Mutating a minibinder against a phage protein

The target was a phage protein, or possibly one domain of it: MTRVNKTVNNLKRVWQQLDDASGAVYNALENLAQMTDLDQKIKRQVDMIDVTRIDGLKQEIEEMIKEKGGNVND

The starting design was a 90-residue minibinder: SRSEISLSLAELILAHKLSRAFKKSGDYEAARLVEKVMVNIMNGDDEMSVEELIEIIERLLPKIPKVMPPEEAEILKDVFREVLKALRSQ

Modelled complex:
Amino acid sequence: MTRVNKTVNNLKRVWQQLDDASGAVYNALENLAQMTDLDQKIKRQVDMIDVTRIDGLKQEIEEMIKEKGGNVND
Amino acid sequence: SRSEISLSLAELILAHKLSRAFKKSGDYEAARLVEKVMVNIMNGDDEMSVEELIEIIERLLPKIPKVMPPEEAEILKDVFREVLKALRSQ
């Protein structure tokens, strides 16, 4: 296994961890958004969460994988 | 400027559902493109030009009804059309 292949495999692991985390946060936010009696303090905290920051980092990792000749789907 | 365009939490949740729906149908490129659009709208850090963003959204629009229930598809199409309108006014 070359050093590049080991690095790509580590990046794929991080990509998958970020993808799982993003999905979990979206699921939690969707469940919170369905609640009708949610405290206004909590609503403000929910509004402050920019969930797309996780997706942005995930995309940066995907670009790094591609630059090194890999692909997140293989 | 794209910094004046944003998505509400409800719109982000629905766009995320769209990305998940594309993954389930096997259209991984469309799923990735939805996520790129979301990130670009919300963060503005992407290297993507306004023209590229418009092209991606136009490619996504006809695909939405193929993977989303009709009510959600109409909401998503309206959201993306408003984004297009704002992008084209720049």

The site was mostly helical and mixed hydrophobic side chains with charges of both signs. From the binder's first helix, Leu9, Ile13 and His16 rested on the target's Leu29, Glu30 and Tyr26, respectively, while Lys17 and Lys23 formed salt bridges with its Glu30 and Asp19. From the second helix, Glu35 paired with the target's Lys58, Met38 met Tyr26, Val39 lay over Asp55 and Gly56, Met42 touched Thr52, and Asn43 hydrogen-bonded to Arg53.

All structures and changes in binding described here came from computation, not from measurement. Each variant was made from, and compared with, the best design up to that point, called the parent sequence.

1. With lysine in place of the binder's Glu47, computed binding went up. The glutamate, in a loop, had no lasting partner on the target, whereas the lysine formed a salt bridge with the target's Glu60. The binder's Val39 also gained contact with Gln59. Offering a positive charge to an acidic neighbour probably explained the gain, and Lys47 was carried forward.

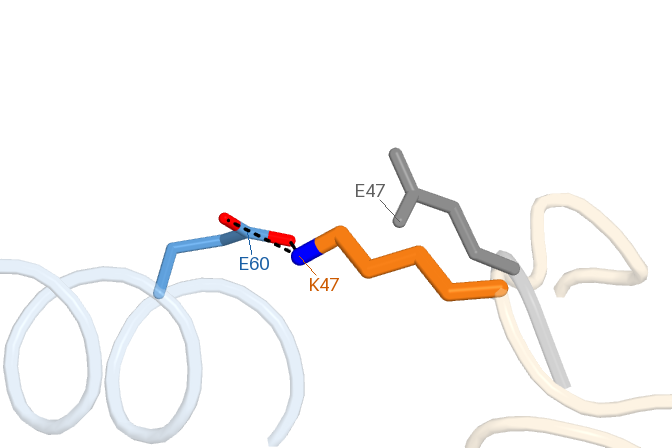
Lysine in place of Glu47 near the target's Glu60, with the old side chain gray, the new one orange and target residues blue. Only one of the repeated predictions is pictured each time, with dashes for its possible hydrogen bonds; some don't hold up in repeat predictions, and the text doesn't count them.

2. Histidine in place of Leu9, phenylalanine in place of Leu12 and asparagine in place of Glu35 together sent computed binding far down. In the parent, the leucines had rested on the target's Leu29 and Thr52, and Glu35 had bridged to Lys58. The variant could not be placed reliably on the target. Polarity, bulk and charge had all changed at once, so no single mutation could be blamed, and all were dropped.

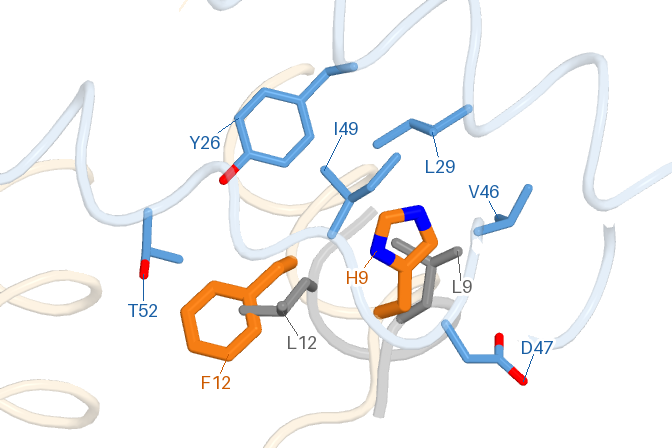
Histidine in place of Leu9 and phenylalanine in place of Leu12, with target residues including Tyr26, Leu29, Val46 and Thr52.

3. Computed binding went down sharply with asparagine in place of Val39. This valine on the second helix had sat against the target's Asp55, Gly56 and Gln59, and the variant had no dependable bound arrangement. Glycine has no side chain, so it leaves room for a neighbouring helix to approach closely. A polar amide may have been a poor substitute for valine's hydrocarbon in such close quarters.

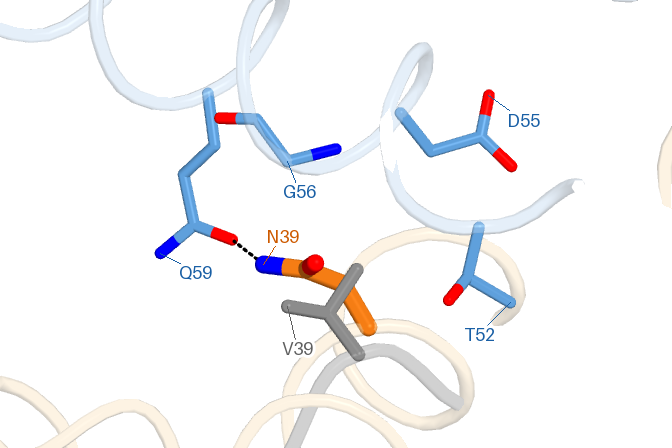
Asparagine in place of Val39, with the target's Thr52, Asp55, Gly56 and Gln59.

4. Threonine in place of Lys77 left computed binding about level. Neither side chain engaged the target from this position on the fourth helix. The binder's Leu12 picked up a contact with the target's Val51, but to no evident benefit, and the parent sequence stayed.

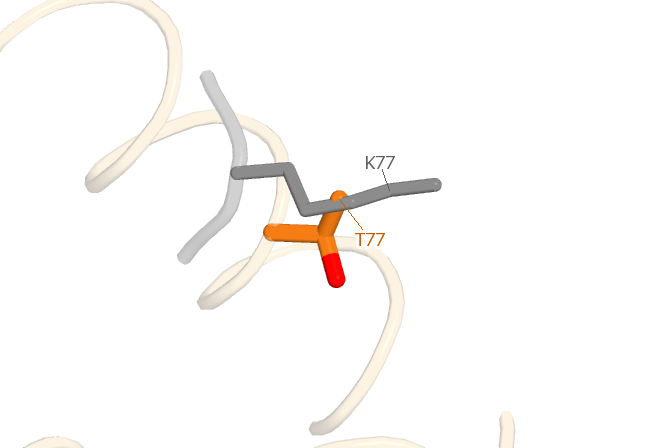
Threonine in place of Lys77, with no target residue near enough to draw.

5. When threonine was put in place of Leu12, computed binding went down. The leucine had reached from the first helix to the target's Thr52, and the variant's position on the target became uncertain. Threonine is shorter, more polar and less suited to a helix, any of which could have weakened this contact. Leu12 was retained.

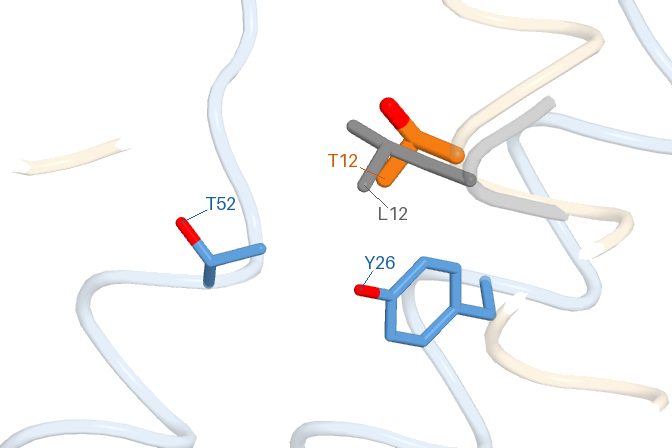
Threonine in place of Leu12, with the target's Tyr26 and Thr52.

6. Arginine in place of Lys23 made computed binding go up. Both side chains formed a salt bridge with the target's Asp19, and both lay near its similarly charged Lys58, so the contacts alone did not explain the gain. Arginine's flat guanidinium group can offer a carboxylate two hydrogen bonds at once, which may have made for a better bridge. Arg23 joined Lys47 in the parent sequence.

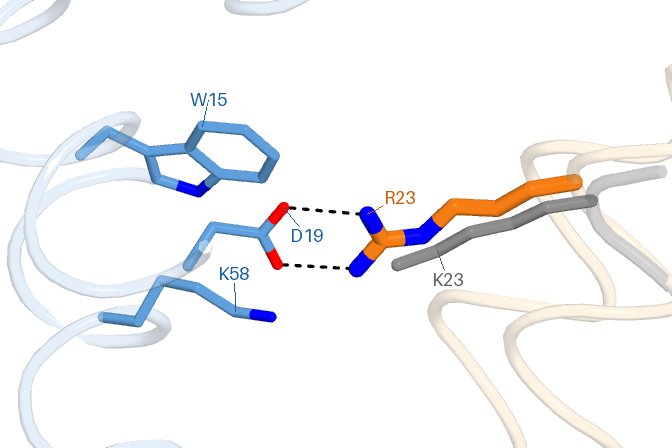
Arginine in place of Lys23, with the target's Trp15, Asp19 and Lys58.

7. The next variant had histidine in place of Arg20, tyrosine in place of Arg23 and threonine in place of Met38, and its computed binding went down steeply. Both arginines had formed salt bridges with the target's Asp19, Arg20 had also hydrogen-bonded to that residue's backbone, and Met38 had leaned on Tyr26. No trustworthy complex emerged. Losing both positive partners of Asp19 was a plausible cause, but so was shortening the methionine. The set was discarded.

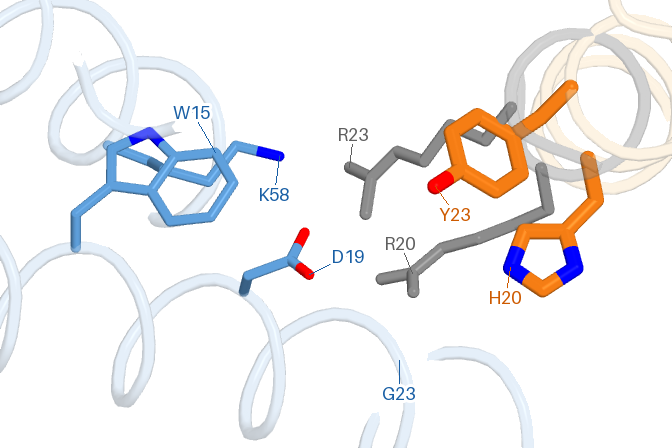
Tyrosine in place of Arg23 and histidine in place of Arg20, with the target's Trp15, Asp19, Gly23 and Lys58.

8. Computed binding went down with alanine in place of Tyr28. Either residue only grazed the target's Asn73, so the local contact said little. Elsewhere, the binder's Leu12 gained contact with Val51, but its Arg23 and Lys47 lost their salt bridges to Asp19 and Glu60. Removing the ring from the second helix may have shifted how the whole binder sat. The tyrosine stayed.

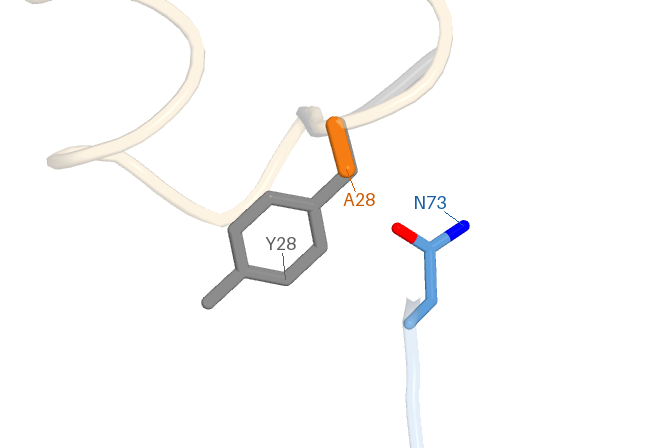
Alanine in place of Tyr28, with the target's Asn73.

9. With phenylalanine in place of Leu9, computed binding went down. The larger side chain kept the contact with the target's Leu29 and added Ala33 and Val46, and the binder's Lys47 gained a bridge to Glu63. However, the binder's Leu12, about one helical turn away, lost contact with Thr52. The ring may have propped the first helix out of position, a reminder that touching more residues need not improve a fit. Leu9 was kept.

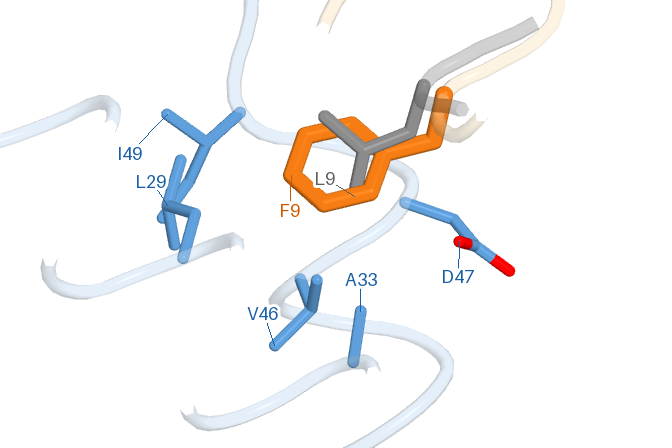
Phenylalanine in place of Leu9, with target residues including Leu29, Ala33 and Val46.

10. Alanine in place of Val39 took computed binding far down. The valine had covered the target's Asp55 and Gly56, and once again its replacement left no credible docking arrangement. Alanine is nonpolar and favors helices, so polarity could not account for both results at this position. Together with variant 3, this suggested that the spot needed valine's branched hydrophobic bulk.

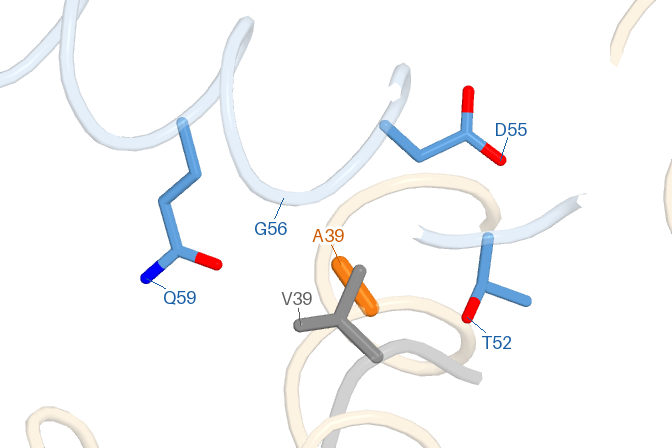
Alanine in place of Val39, with the target's Thr52, Asp55, Gly56 and Gln59.

11. On its own, phenylalanine in place of Leu12 made computed binding go down heavily. The model could no longer seat the binder with any certainty, where leucine had fitted against the target's Thr52. This mutation might therefore have been enough to account for variant 2. With both a smaller polar residue and a larger aromatic one disfavored, the position appeared to need a hydrophobic side chain of about leucine's size and shape.

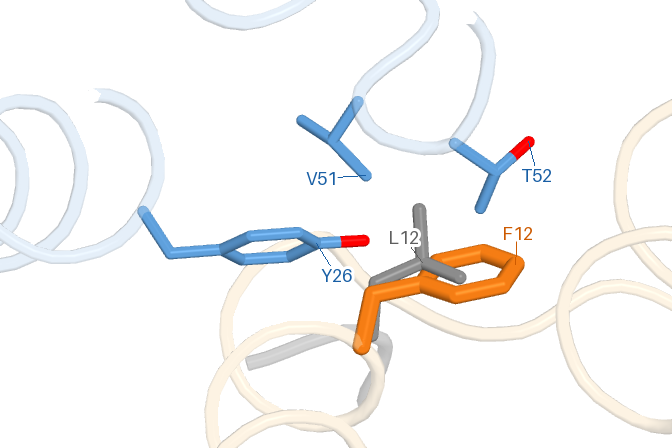
Phenylalanine in place of Leu12, with the target's Tyr26, Val51 and Thr52.

12. Computed binding went down when alanine stood in place of Arg23. The salt bridge to the target's Asp19 disappeared, as did the close approach to Lys58, and the alanine found no partner of its own. The attraction had evidently been worth more than the repulsion cost. Arginine remained, having outperformed both lysine and alanine.

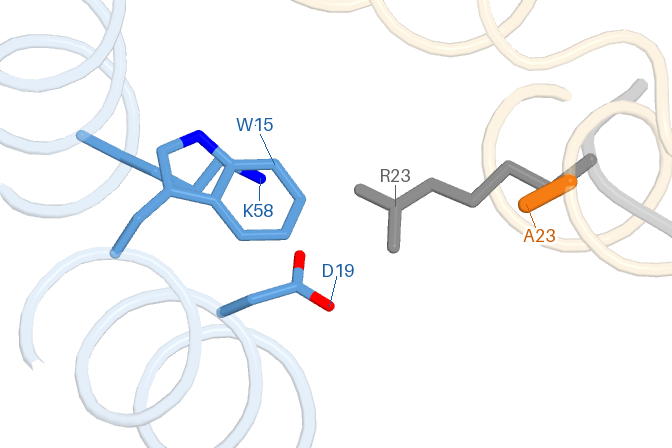
Alanine in place of Arg23, with the target's Trp15, Asp19 and Lys58.

13. With glutamine in place of Met42, computed binding went up. Like the methionine, the glutamine lay against the target's Thr52, and the binder's neighbouring Asn43 now rested on that threonine too. Glutamine has a similar reach but ends in a polar amide, which may have suited the surroundings of the threonine's hydroxyl group, although no hydrogen bond from it was seen. Gln42 was carried forward.

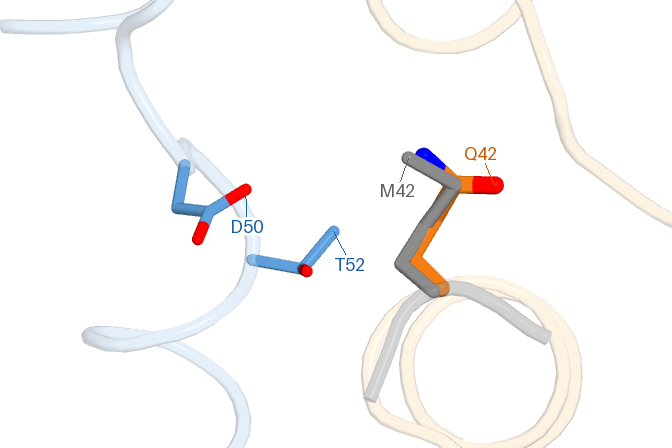
Glutamine in place of Met42, with the target's Asp50 and Thr52.

14. Combining threonine in place of Ser19, histidine in place of Tyr28 and alanine in place of Val34 made computed binding go down. Binder positions 19 and 34 had no regular contact with the target before or after, while His28 met its Asn73 more fully than tyrosine had. The binder's Glu35 gained a hydrogen bond to Gln59 but pressed against the similarly charged Asp55, and Lys47 lost its bridge to Glu60. These shifts may have contributed, but could not be traced to one mutation. None of the three was adopted from this variant.

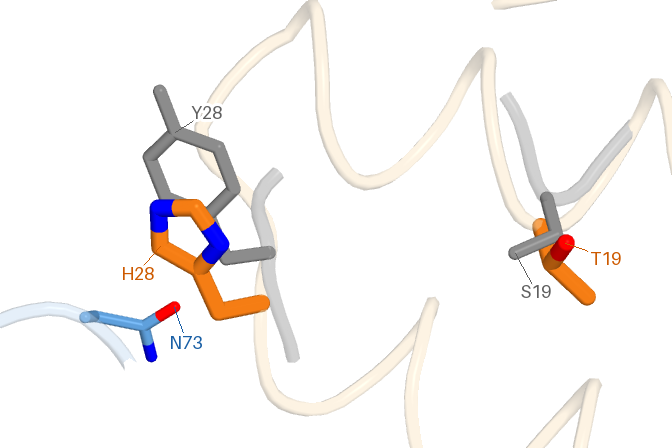
Histidine in place of Tyr28 and threonine in place of Ser19, with the target's Asn73.

15. Leucine in place of Lys36 made no real difference to computed binding. Both side chains merely brushed the target's Gln59 from the second helix, and the binder's Glu35 came near Asp55. Such a glancing contact seemed indifferent to charge, and the parent sequence was unchanged.

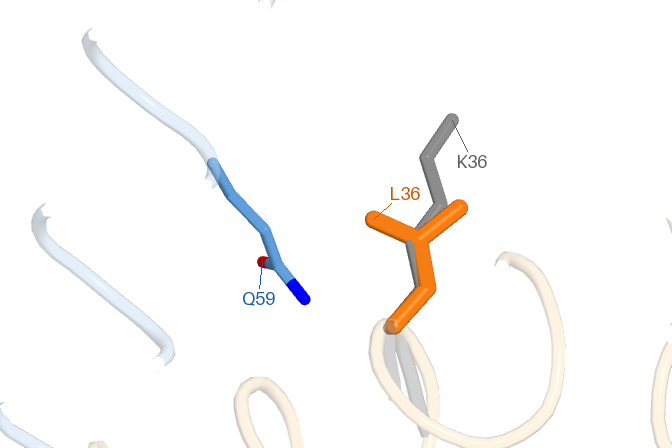
Leucine in place of Lys36, with the target's Gln59.

16. Computed binding held roughly steady with valine in place of Leu76. As in variant 4, the mutation lay on the fourth helix, and neither residue made a lasting contact with the target. It was not kept.

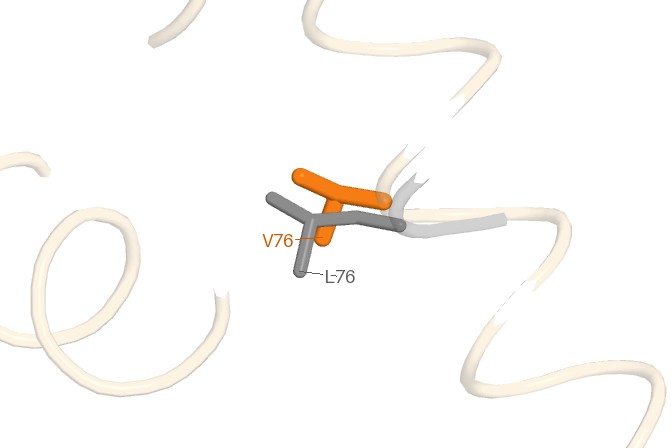
Valine in place of Leu76, with no target residue near enough to draw.

17. When glutamine was put in place of Glu35, computed binding went down. The glutamate had formed a salt bridge with the target's Lys58 and a backbone hydrogen bond to Gln59, despite lying near the acidic Asp19. Glutamine only skimmed Asp55, Lys58 and Gln59, and new contacts from the binder's Arg23 to Trp15 and Arg32 to Glu62 did not compensate. Since the two side chains are nearly the same shape, the negative charge was probably what mattered. Glu35 stayed.

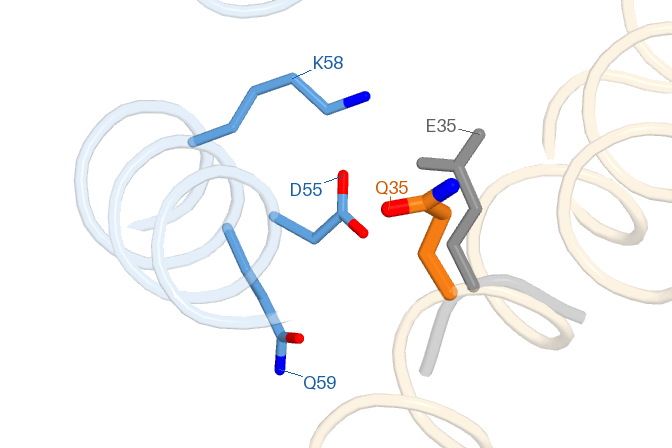
Glutamine in place of Glu35, with the target's Asp55, Lys58 and Gln59.

18. With glycine in place of Glu4, histidine in place of Tyr28 and leucine in place of Lys36, computed binding went up. Position 4, in a loop, stayed clear of the target, Leu36 just grazed its Gln59, and His28 settled against Asn73. The binder's Glu35 and Asp45 came near the target's Asp55 and Glu60, pairings of like charge that would hardly explain a gain. Leu36 alone had been neutral, His28 had appeared in a variant that fared worse, and Gly4 was never tested alone, so the credit could not be assigned. All three were kept.

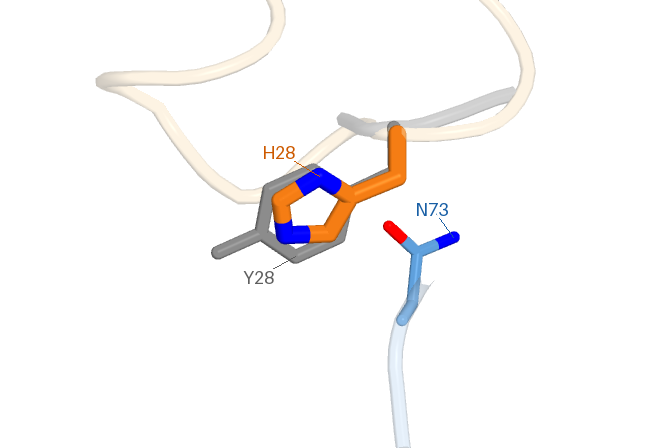
Histidine in place of Tyr28, with the target's Asn73.

Variant 18 was the best design overall, with computed binding far above that of the start and a confidently predicted interface. It carried Gly4, Arg23, His28, Leu36, Gln42 and Lys47.

The final sequence was: SRSGISLSLAELILAHKLSRAFRKSGDHEAARLVELVMVNIQNGDDKMSVEELIEIIERLLPKIPKVMPPEEAEILKDVFREVLKALRSQ

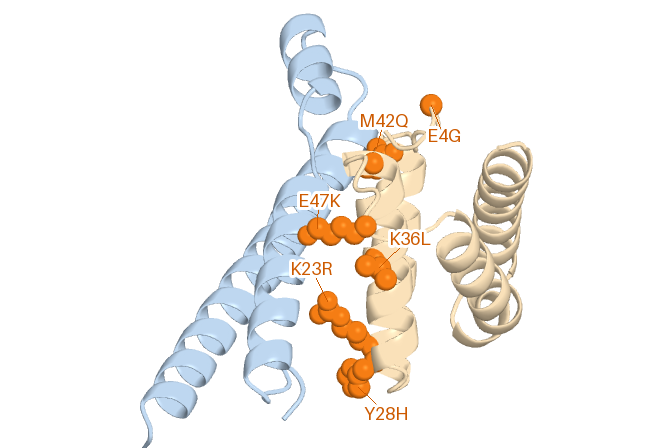
The whole final complex, with the target pale blue, the binder pale orange and the side chains that differ from the start as orange spheres.

For this target, the predictions favored closely fitted hydrophobic side chains at two binder positions: leucine at 12, against the target's Val51 and Thr52, and valine at 39, over Asp55, Gly56 and Gln59. Beside them, glutamine was preferred to methionine at 42. They also favored charges matched to the target's own, with arginine at 23 for Asp19, glutamate at 35 for Lys58 and lysine at 47 for Glu60. The binder's Ile13, His16, Lys17, Arg20, Met38 and Asn43 also lined the final interface, but none was mutated alone, so their needs remained open.

The changes to avoid, by the same predictions, were phenylalanine at 9 or 12, smaller or polar residues at 12 and 39, alanine at 28, and loss of the charge at 23 or 35, even though each had a like charge nearby. Single mutations at 36, 76 and 77, which had little or no contact with the target, offered no predicted gain.